Interviewer: The starting design is a minibinder of 81 residues, and its target is a Zn-ribbon-containing nucleic-acid-binding protein from Actinomycetes.

Target: MTYQGLLPDTHNVLTAPFWAATHERRLTAQRCSSCSVFRWPPSELCPECVSTAATWTQLAGTAEVWSYAVYHRSMHPAFTAVPYTVALLELPEGIRMYGAVVTSTGDADADGEVKIGDQVRAAFERTEDDVVLVRWIPSEEESALAAVQLEEQP

Starting design: DDLDDLRVEAEKKENYSKRIYFGDKDYPYISLYMREGDKAELLNPEDFYYFLRGAFTDKQVKKIYKLMLKEIKKLEEEENN

Predicted starting complex, target first:
């Protein structure tokens, strides 16, 4: 299966380290070198203590679905197939991020595949344009990997 | 005015607070699933706007938000009876 959607700008100076890490199947976020707080999205200054020093640090790669939407028509050029699910995810590191959730059936009614409070884990989809995208899959499911070639965080 | 054909419907699902339908009766566009907490009766407006951006104008999103709140309140009153 070949990803056909819009690709992120992987050369933006603030996000390039994130995309470099996905090539190694690592989900990362900035961690302030002064106060140890994780942040997302990346920023020049720590929102907690205004330090400019941060290190891109590997995350556990797990999250809880806080809220989500199922789109029955494409509302963003990054998504060319419908339906698709975008969730607001709560990570144990104290950050939130939005992410695409891939379910096991491929043709599933997304109402039955994802629910608030579900545990998901990050997986990685390599594209033909040398970009590695992050996808979230239910923590107890492996069959979604058969429809899309996904790799796990080591 | 461009929303004359848009339907906004709310329903309770067994594992979350609310499901909000946007679209016509026979062809849904977006289904939102929002967490209800003891201290937060409604989805954070920023998350609501995030999920609808790109599909609707800012004016349309504000109108949809008001319709959603109205539908949620009706659903909550029916459940408390």
């Amino acid at each position: 299966m070949t990803y056909q959607g819009l690709l992120p700008d992987t050369h933006n100076v603030l996000t390039a380290p994130f995309w470099a890490a996905t090539h190694e199947r690592r989900l990362t976020a900035q961690r302030c070198s002064s106060c140890s707080v994780f942040r997302w999205p990346p920023s020049e200054l720590c929102p907690e203590c205004v330090s400019t020093a941060a290190t891109w640090t590997q995350l556990a790669g797990t999250a809880e679905v806080w809220s989500y939407a199922v789109y029955h028509r494409s509302m963003h050029p990054a998504f060319t197939a419908v339906p698709y699910t975008v969730a607001l995810l709560e990570l144990p590191e104290g950050i939130r991020m939005y992410g695409a959730v891939v379910t096991s059936t491929g043709d599933a009614d997304a109402d039955g595949e994802v629910k608030i409070g579900d545990q998901v884990r990050a997986a990685f989809e390599r594209t033909e344009d040398d970009v590695v995208l992050v996808r979230w899959i239910p923590s107890e499911e492996e069959s979604a990997l058969a429809a899309v070639q996904l790799e796990e965080q080591p | 005015d461009d929303l004359d054909d848009l339907r906004v419907e709310a329903e309770k699902k067994e594992n979350y607070s609310k499901r909000i339908y946007f679209g016509d009766k026979d062809y849904p566009y977006i289904s939102l699933y929002m967490r209800e907490g003891d201290k937060a009766e409604l989805l954070n407006p920023e998350d609501f706007y995030y999920f609808l951006r790109g599909a609707f104008t800012d004016k349309q999103v504000k109108k949809i938000y008001k319709l959603m709140l109205k539908e949620i309140k009706k659903l909550e009153e029916e459940e408390n009876n």

How does it sit?

Designer: All structures and outcomes here come from computation, not from experimental measurement. The binder's third strand pairs with the target, with Y29, S31 and Y33 making backbone hydrogen bonds to target H72, V70 and Y68. Binder R35 follows in a loop, and the first helix lays F51 on a largely hydrophobic patch beside the strand.

Interviewer: The first candidate has Y to R at position 16, S to N at position 31 and R to L at position 35. What do the original residues do?

Designer: Y16 has no lasting contact, and S31 pairs with target V70. R35 forms a salt bridge with target E64, hydrogen-bonds to the V65 and W66 backbone, and rests against W66 and I116. The candidate scores far below the start, with no reliable pose. Leucine cannot make arginine's polar bonds, a plausible cause among three changes.

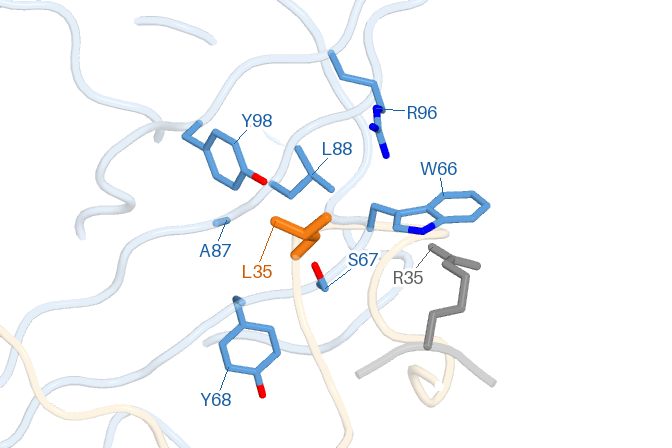
R to L at position 35, overlaid on the earlier pose near target W66, S67 and Y68, with the old side chain gray, the new one orange and target residues blue. In every panel, a dashed line is a polar contact in that particular model; the text follows the consensus of the predictions, so the two can differ.

Interviewer: What about R to I at position 35 with Y to V at position 50?

Designer: R35 bridges to target E64, and Y50 leans on target Y98. The pair is computed to be strongly unfavorable, and its placement is uncertain. Losing the charge and an aromatic contact could both matter.

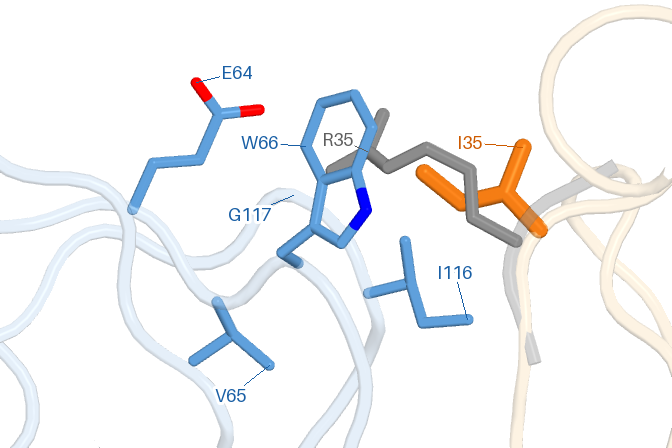
R to I at position 35, with target E64, W66 and I116.

Interviewer: And Y to F at position 50 with F to W at position 51?

Designer: Y50 touches target Y98, while F51 covers Y68, A69, V86 and Y98. This scores about level with the start, which remains the running best. F50 keeps its contact, and W51 adds target A87. The patch seems to accept either ring, and the Y50 hydroxyl looks dispensable.

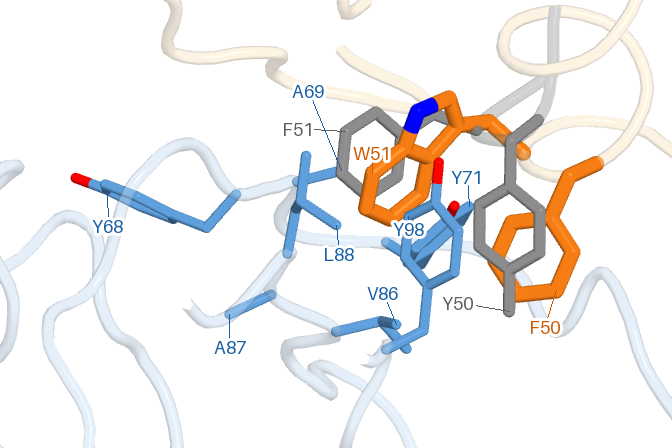
Y to F at position 50 and F to W at position 51, with target Y68, V86, A87 and Y98.

Interviewer: Suppose we combine I to V at position 30, Y to W at position 33 and R to L at position 35.

Designer: I30 contacts target Y71 and M75, Y33 pairs with and lies against Y68, and R35 engages E64. Affinity is expected to fall sharply. No dependable pose emerges; the missing arginine is again a suspect, though the strand changes too.

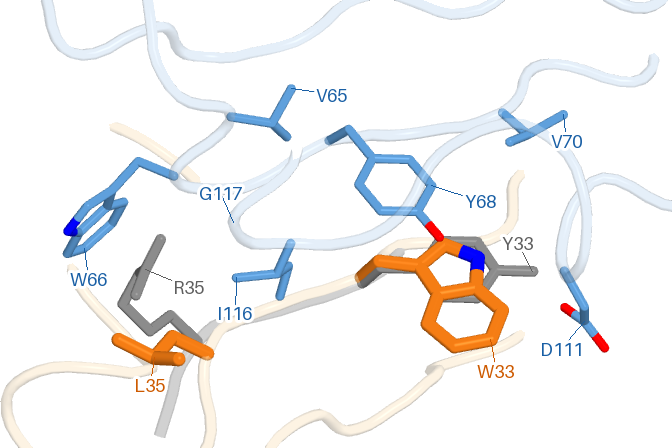
Y to W at position 33 and R to L at position 35, with target W66, Y68 and I116.

Interviewer: How does R to I at position 35 fare with F to N at position 51?

Designer: The originals hold target E64 and the patch around V86, respectively. The candidate underperforms badly in silico and has no convincing placement. Besides the lost salt bridge, a small polar asparagine probably suits that greasy patch poorly.

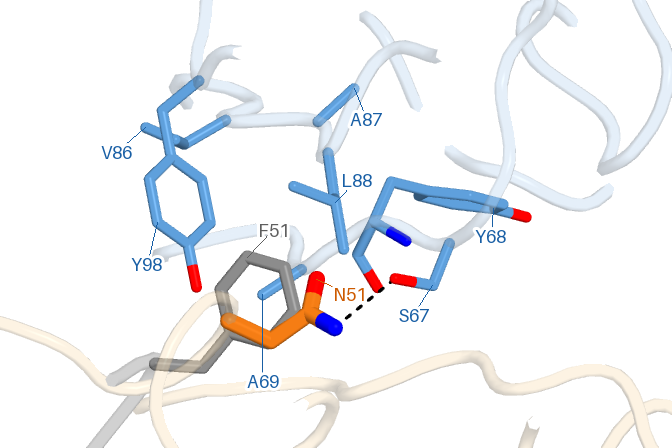
F to N at position 51, with target Y68, A69, V86 and Y98.

Interviewer: What of D to G at position 47 with F to I at position 51?

Designer: D47 hydrogen-bonds to target Y98, which F51 also touches. The pair is computed to be roughly neutral and is not kept. G47 only grazes Y98, I51 meets Y71, V86 and Y98, and binder S31 gains a hydrogen bond to target H72. New contacts may offset the lost ones.

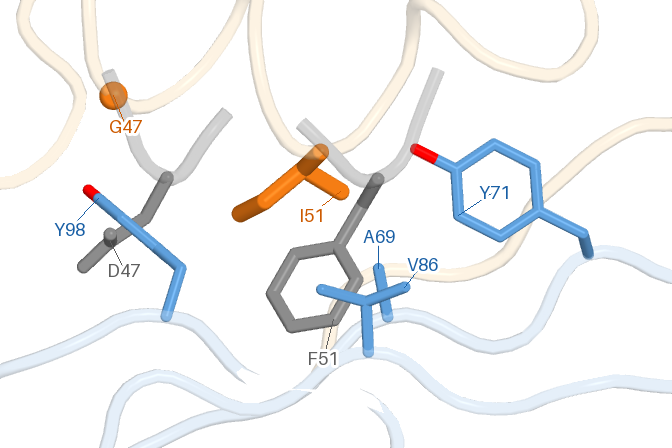
D to G at position 47 and F to I at position 51, with the old binder overlaid on the new pose near target Y71, V86 and Y98.

Interviewer: Take Y to R at position 16 with I to Y at position 30.

Designer: Y16 makes no stable contact, whereas I30 sits against target Y71 and M75. This scores below the running best, without a trustworthy pose. Tyrosine may be too bulky there, but the substitutions cannot be separated.

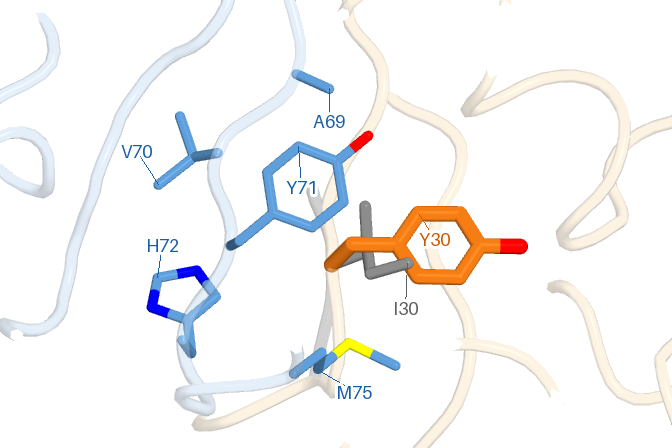
I to Y at position 30, with target Y71, H72 and M75.

Interviewer: And L to Y at position 32 with R to I at position 35?

Designer: L32 brushes target Y68 and A69, and R35 bonds to E64, V65 and W66. A large reduction in affinity is expected. The pose is unresolved, as with every arginine replacement so far, so the tyrosine's own effect is unclear.

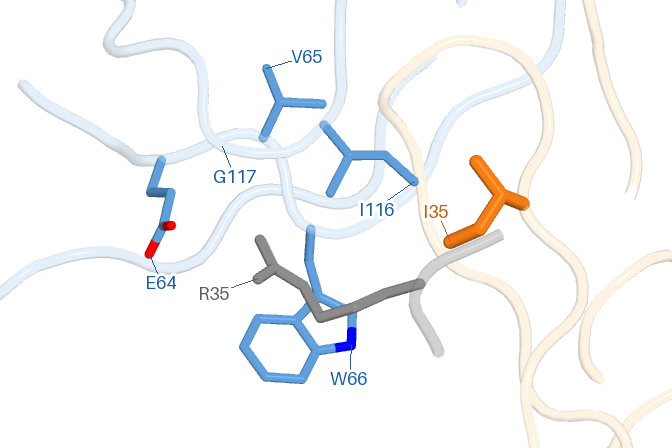
R to I at position 35, overlaid on the earlier pose near target E64, W66 and I116.

Interviewer: What happens with S to M at position 31, Y to N at position 33 and M to T at position 34?

Designer: S31 and Y33 pair with target V70 and Y68, and M34 skims S67 and I116. The set is computed to be highly unfavorable, with no clear docking. Backbone bonds need no particular side chain, but these changes may unsettle the strand, and they remove the ring lying on Y68.

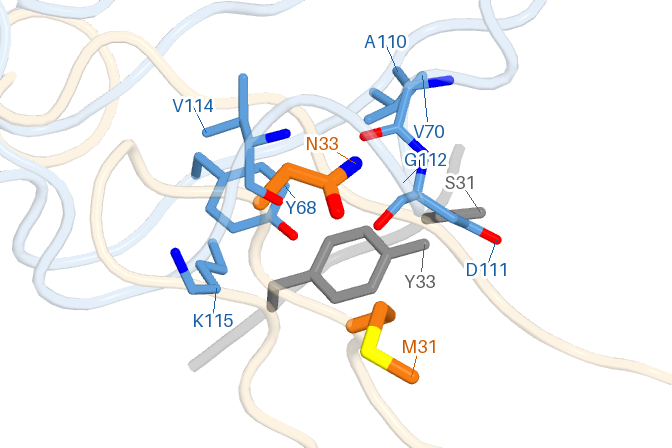
S to M at position 31 and Y to N at position 33, overlaid on the earlier pose near target Y68, V70 and D111.

Interviewer: How about P to L at position 28 with A to D at position 55?

Designer: P28 rests on target H72, and A55 on M75. The candidate underperforms in silico, and its pose is doubtful. A carboxylate beside nonpolar methionine could be costly, as could a looser loop.

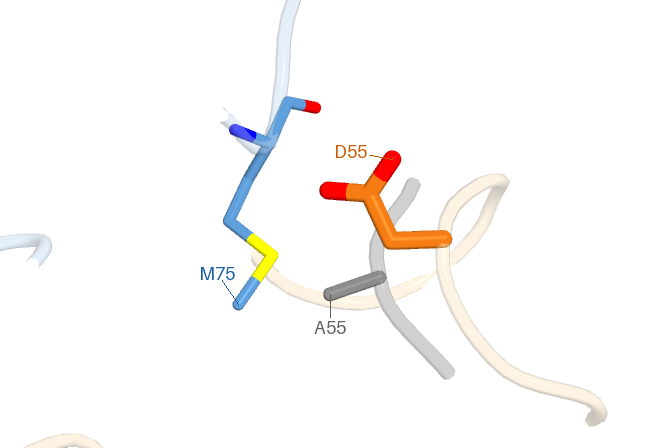
A to D at position 55, with target M75.

Interviewer: Consider L to W at position 32, R to I at position 35 and D to L at position 47.

Designer: L32 scarcely reaches target Y68 and A69, while R35 and D47 make polar bonds to E64 and Y98. This scores far below the running best and cannot be placed with confidence. The lost arginine is the likeliest common thread.

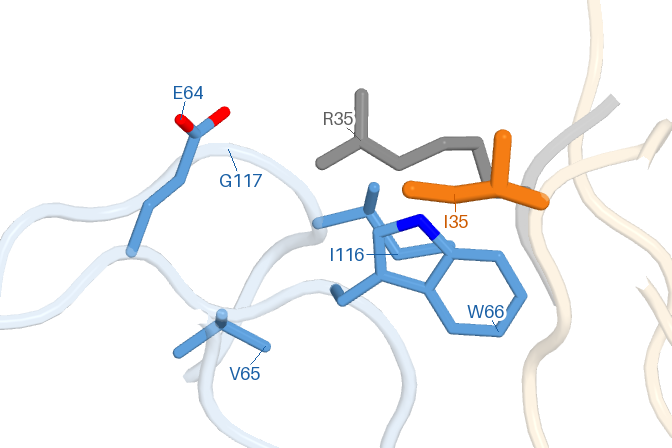
R to I at position 35, with target E64, V65 and W66.

Interviewer: What about N to H at position 15 with L to K at position 32?

Designer: Both contacts are faint, N15 with target K115 and L32 with Y68 and A69. The pair is expected to reduce affinity, and no firm pose appears. Such light contacts don't explain that; perhaps the leucine supports the binder's own fold.

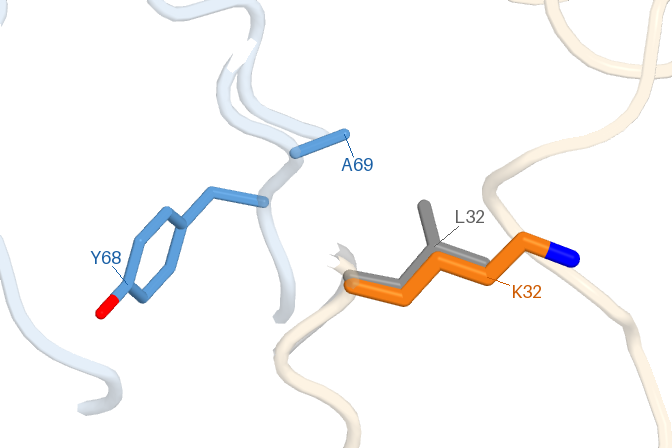
L to K at position 32, with target Y68 and A69.

Interviewer: And Y to F at position 29 with D to P at position 47?

Designer: Y29 pairs with target H72 and touches R73 and M75, and D47 bonds to Y98. The candidate outperforms the start in silico and becomes the running best. F29 keeps those contacts, and P47 meets target Y71. The pose shifts: binder S31 gains a hydrogen bond to H72, while F51 leaves A69 and Y98. Proline often suits a helix's first turn, but either substitution could be responsible.

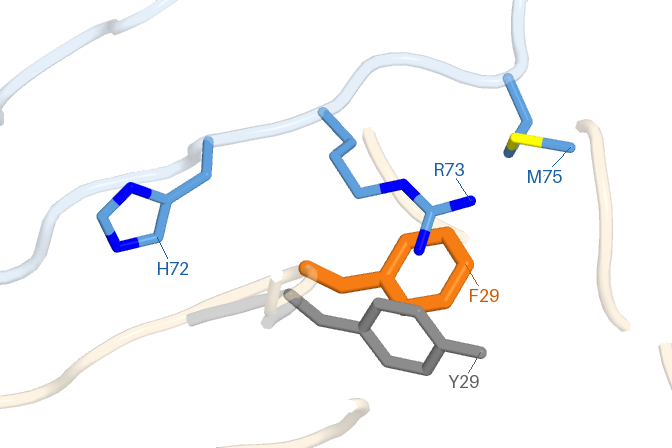
Y to F at position 29, with target H72, R73 and M75.

Interviewer: From there, what of P to R at position 28 with Y to R at position 33?

Designer: P28 touches target H72. Y33 pairs with and lies on Y68, and now hydrogen-bonds to D111. This is computed to be very unfavorable, leaving no credible pose. Position 33 may need its tyrosine, and an arginine at 28 might repel target R73.

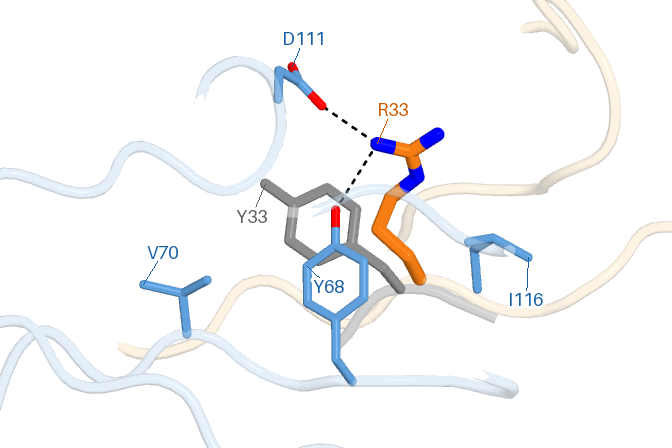
Y to R at position 33, with target Y68, V70 and D111.

Interviewer: Suppose we take F to Y at position 29 with F to I at position 51.

Designer: F29 contacts target H72, R73 and M75, and in this pose F51 lies among Y71, S74, F79, V82 and Y84. The candidate scores far below the running best. Y29 hydrogen-bonds to R73, but the binder moves and I51 has no lasting contact. Isoleucine was tolerated earlier, so its effect probably depends on the pose and accompanying substitutions.

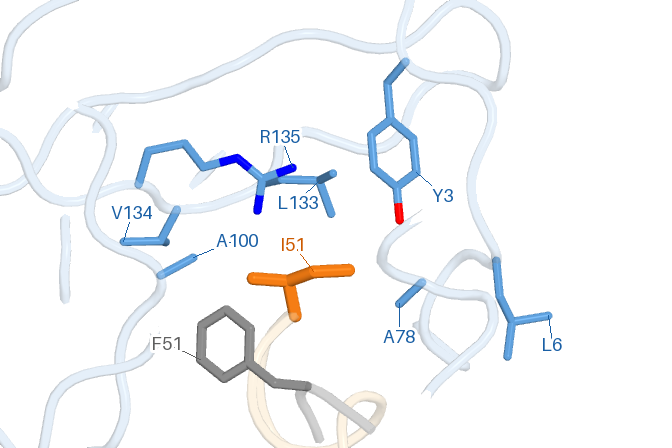
F to I at position 51, with the old binder overlaid on the new pose and target Y3, L6, A78 and L133 drawn.

Interviewer: What about F to Q at position 29, N to M at position 44 and P to M at position 47?

Designer: F29 lies on target R73 and M75, N44 on Y98, and P47 on Y71. Together the changes underperform in silico. In a shifted pose, Q29 keeps only the backbone bond to H72, M44 loses contact, and M47 reaches Y68, A69 and Y98. That gain may not repay the lost packing.

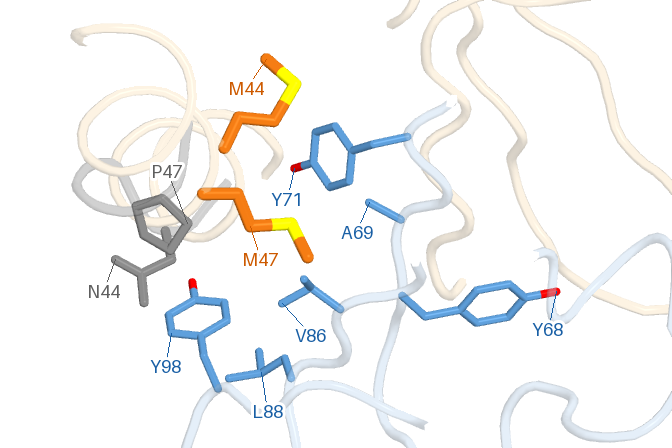
N to M at position 44 and P to M at position 47, with the old binder overlaid on the new pose near target Y68, A69 and Y98.

Interviewer: And K to Y at position 18 with G to K at position 54?

Designer: Neither original residue holds a consistent contact. The pair is expected to enhance affinity and is carried forward. Y18 stays off the interface, while K54 lies against target M75 and H76. The pose moves, bringing binder P47 onto target L88 and Y50 onto Y98. Lysine offers reach and should steady a helix better than glycine, though Y18 may help indirectly.

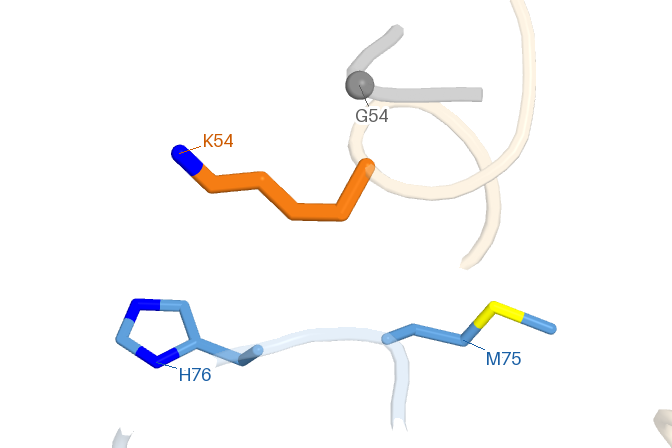
G to K at position 54, with the old binder overlaid on the new pose near target M75 and H76.

Interviewer: How do P to D at position 28, A to P at position 40 and E to D at position 46 fare?

Designer: P28 now only grazes target H72 and D109, A40 has no regular partner, and E46 brushes Y98. The candidate scores far above the running best and replaces it. D28 forms a salt bridge with target R73, and binder F22 takes over R73 and M75 from F29. The charge pairing is the likeliest reason, although P40 and D46, with no new contacts, could help shape their loop.

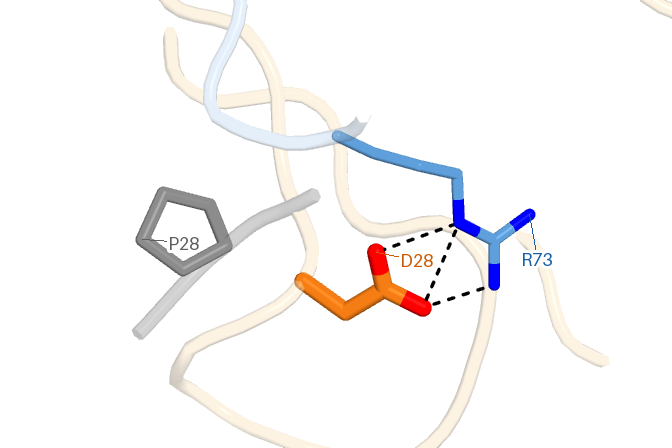
P to D at position 28, with the old binder overlaid on the new pose near target R73.

Interviewer: What about F to Y at position 29, F to L at position 51 and K to G at position 54?

Designer: F29 pairs with and touches target H72, F51 spreads from S67 to Y98, and K54 now rests on Y71 and V86. The set is computed to be unfavorable. Y29 keeps its contacts, but L51 gives up S67, A87 and L88, and G54 hardly reaches M75. Thinner helix packing probably explains the drop.

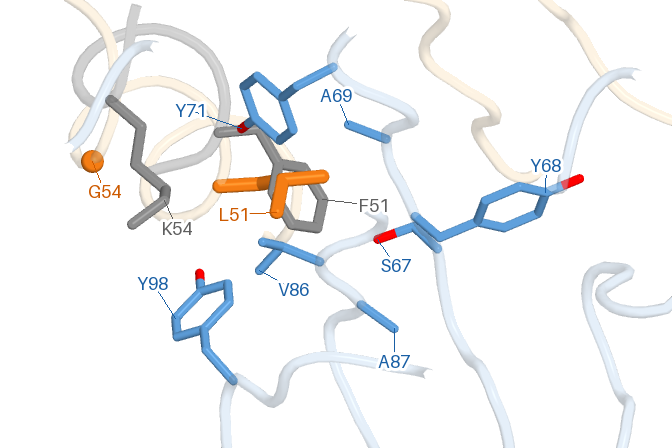
F to L at position 51 and K to G at position 54, with target Y71, V86, A87 and Y98.

Interviewer: Which design comes out best overall?

Designer: The one carrying Y18, D28, F29, P40, D46, P47 and K54. It scores far above the start, with a confidently predicted interface.

Final design: DDLDDLRVEAEKKENYSYRIYFGDKDYDFISLYMREGDKPELLNPDPFYYFLRKAFTDKQVKKIYKLMLKEIKKLEEEENN

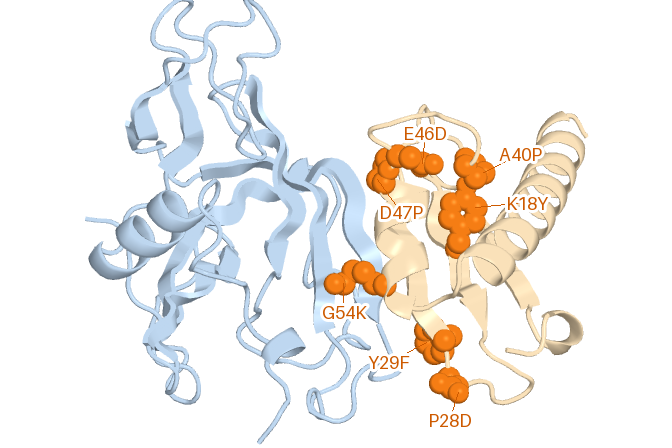
The final complex, with the target pale blue, the binder pale orange and side chains that differ from the start as orange spheres.

Interviewer: So what does this target want from a binder?

Designer: The predictions favor a strand paired with target Y68, V70 and H72, with phenylalanine at binder position 29 and tyrosine at 33. They favor a complementary charge at each end: aspartate at 28 for target R73, and arginine at 35 for E64. On the helix, they favor a large hydrophobic residue at 51, preferably aromatic, over target A69, V86 and L88, flanked by proline at 47, a ring at 50 and lysine at 54.

They disfavor replacing R35 with leucine or isoleucine, swapping out Y33, adding bulk or charge at 32, and putting asparagine at 51 or aspartate at 55. Every substitution came with others, so each of these preferences is an inference.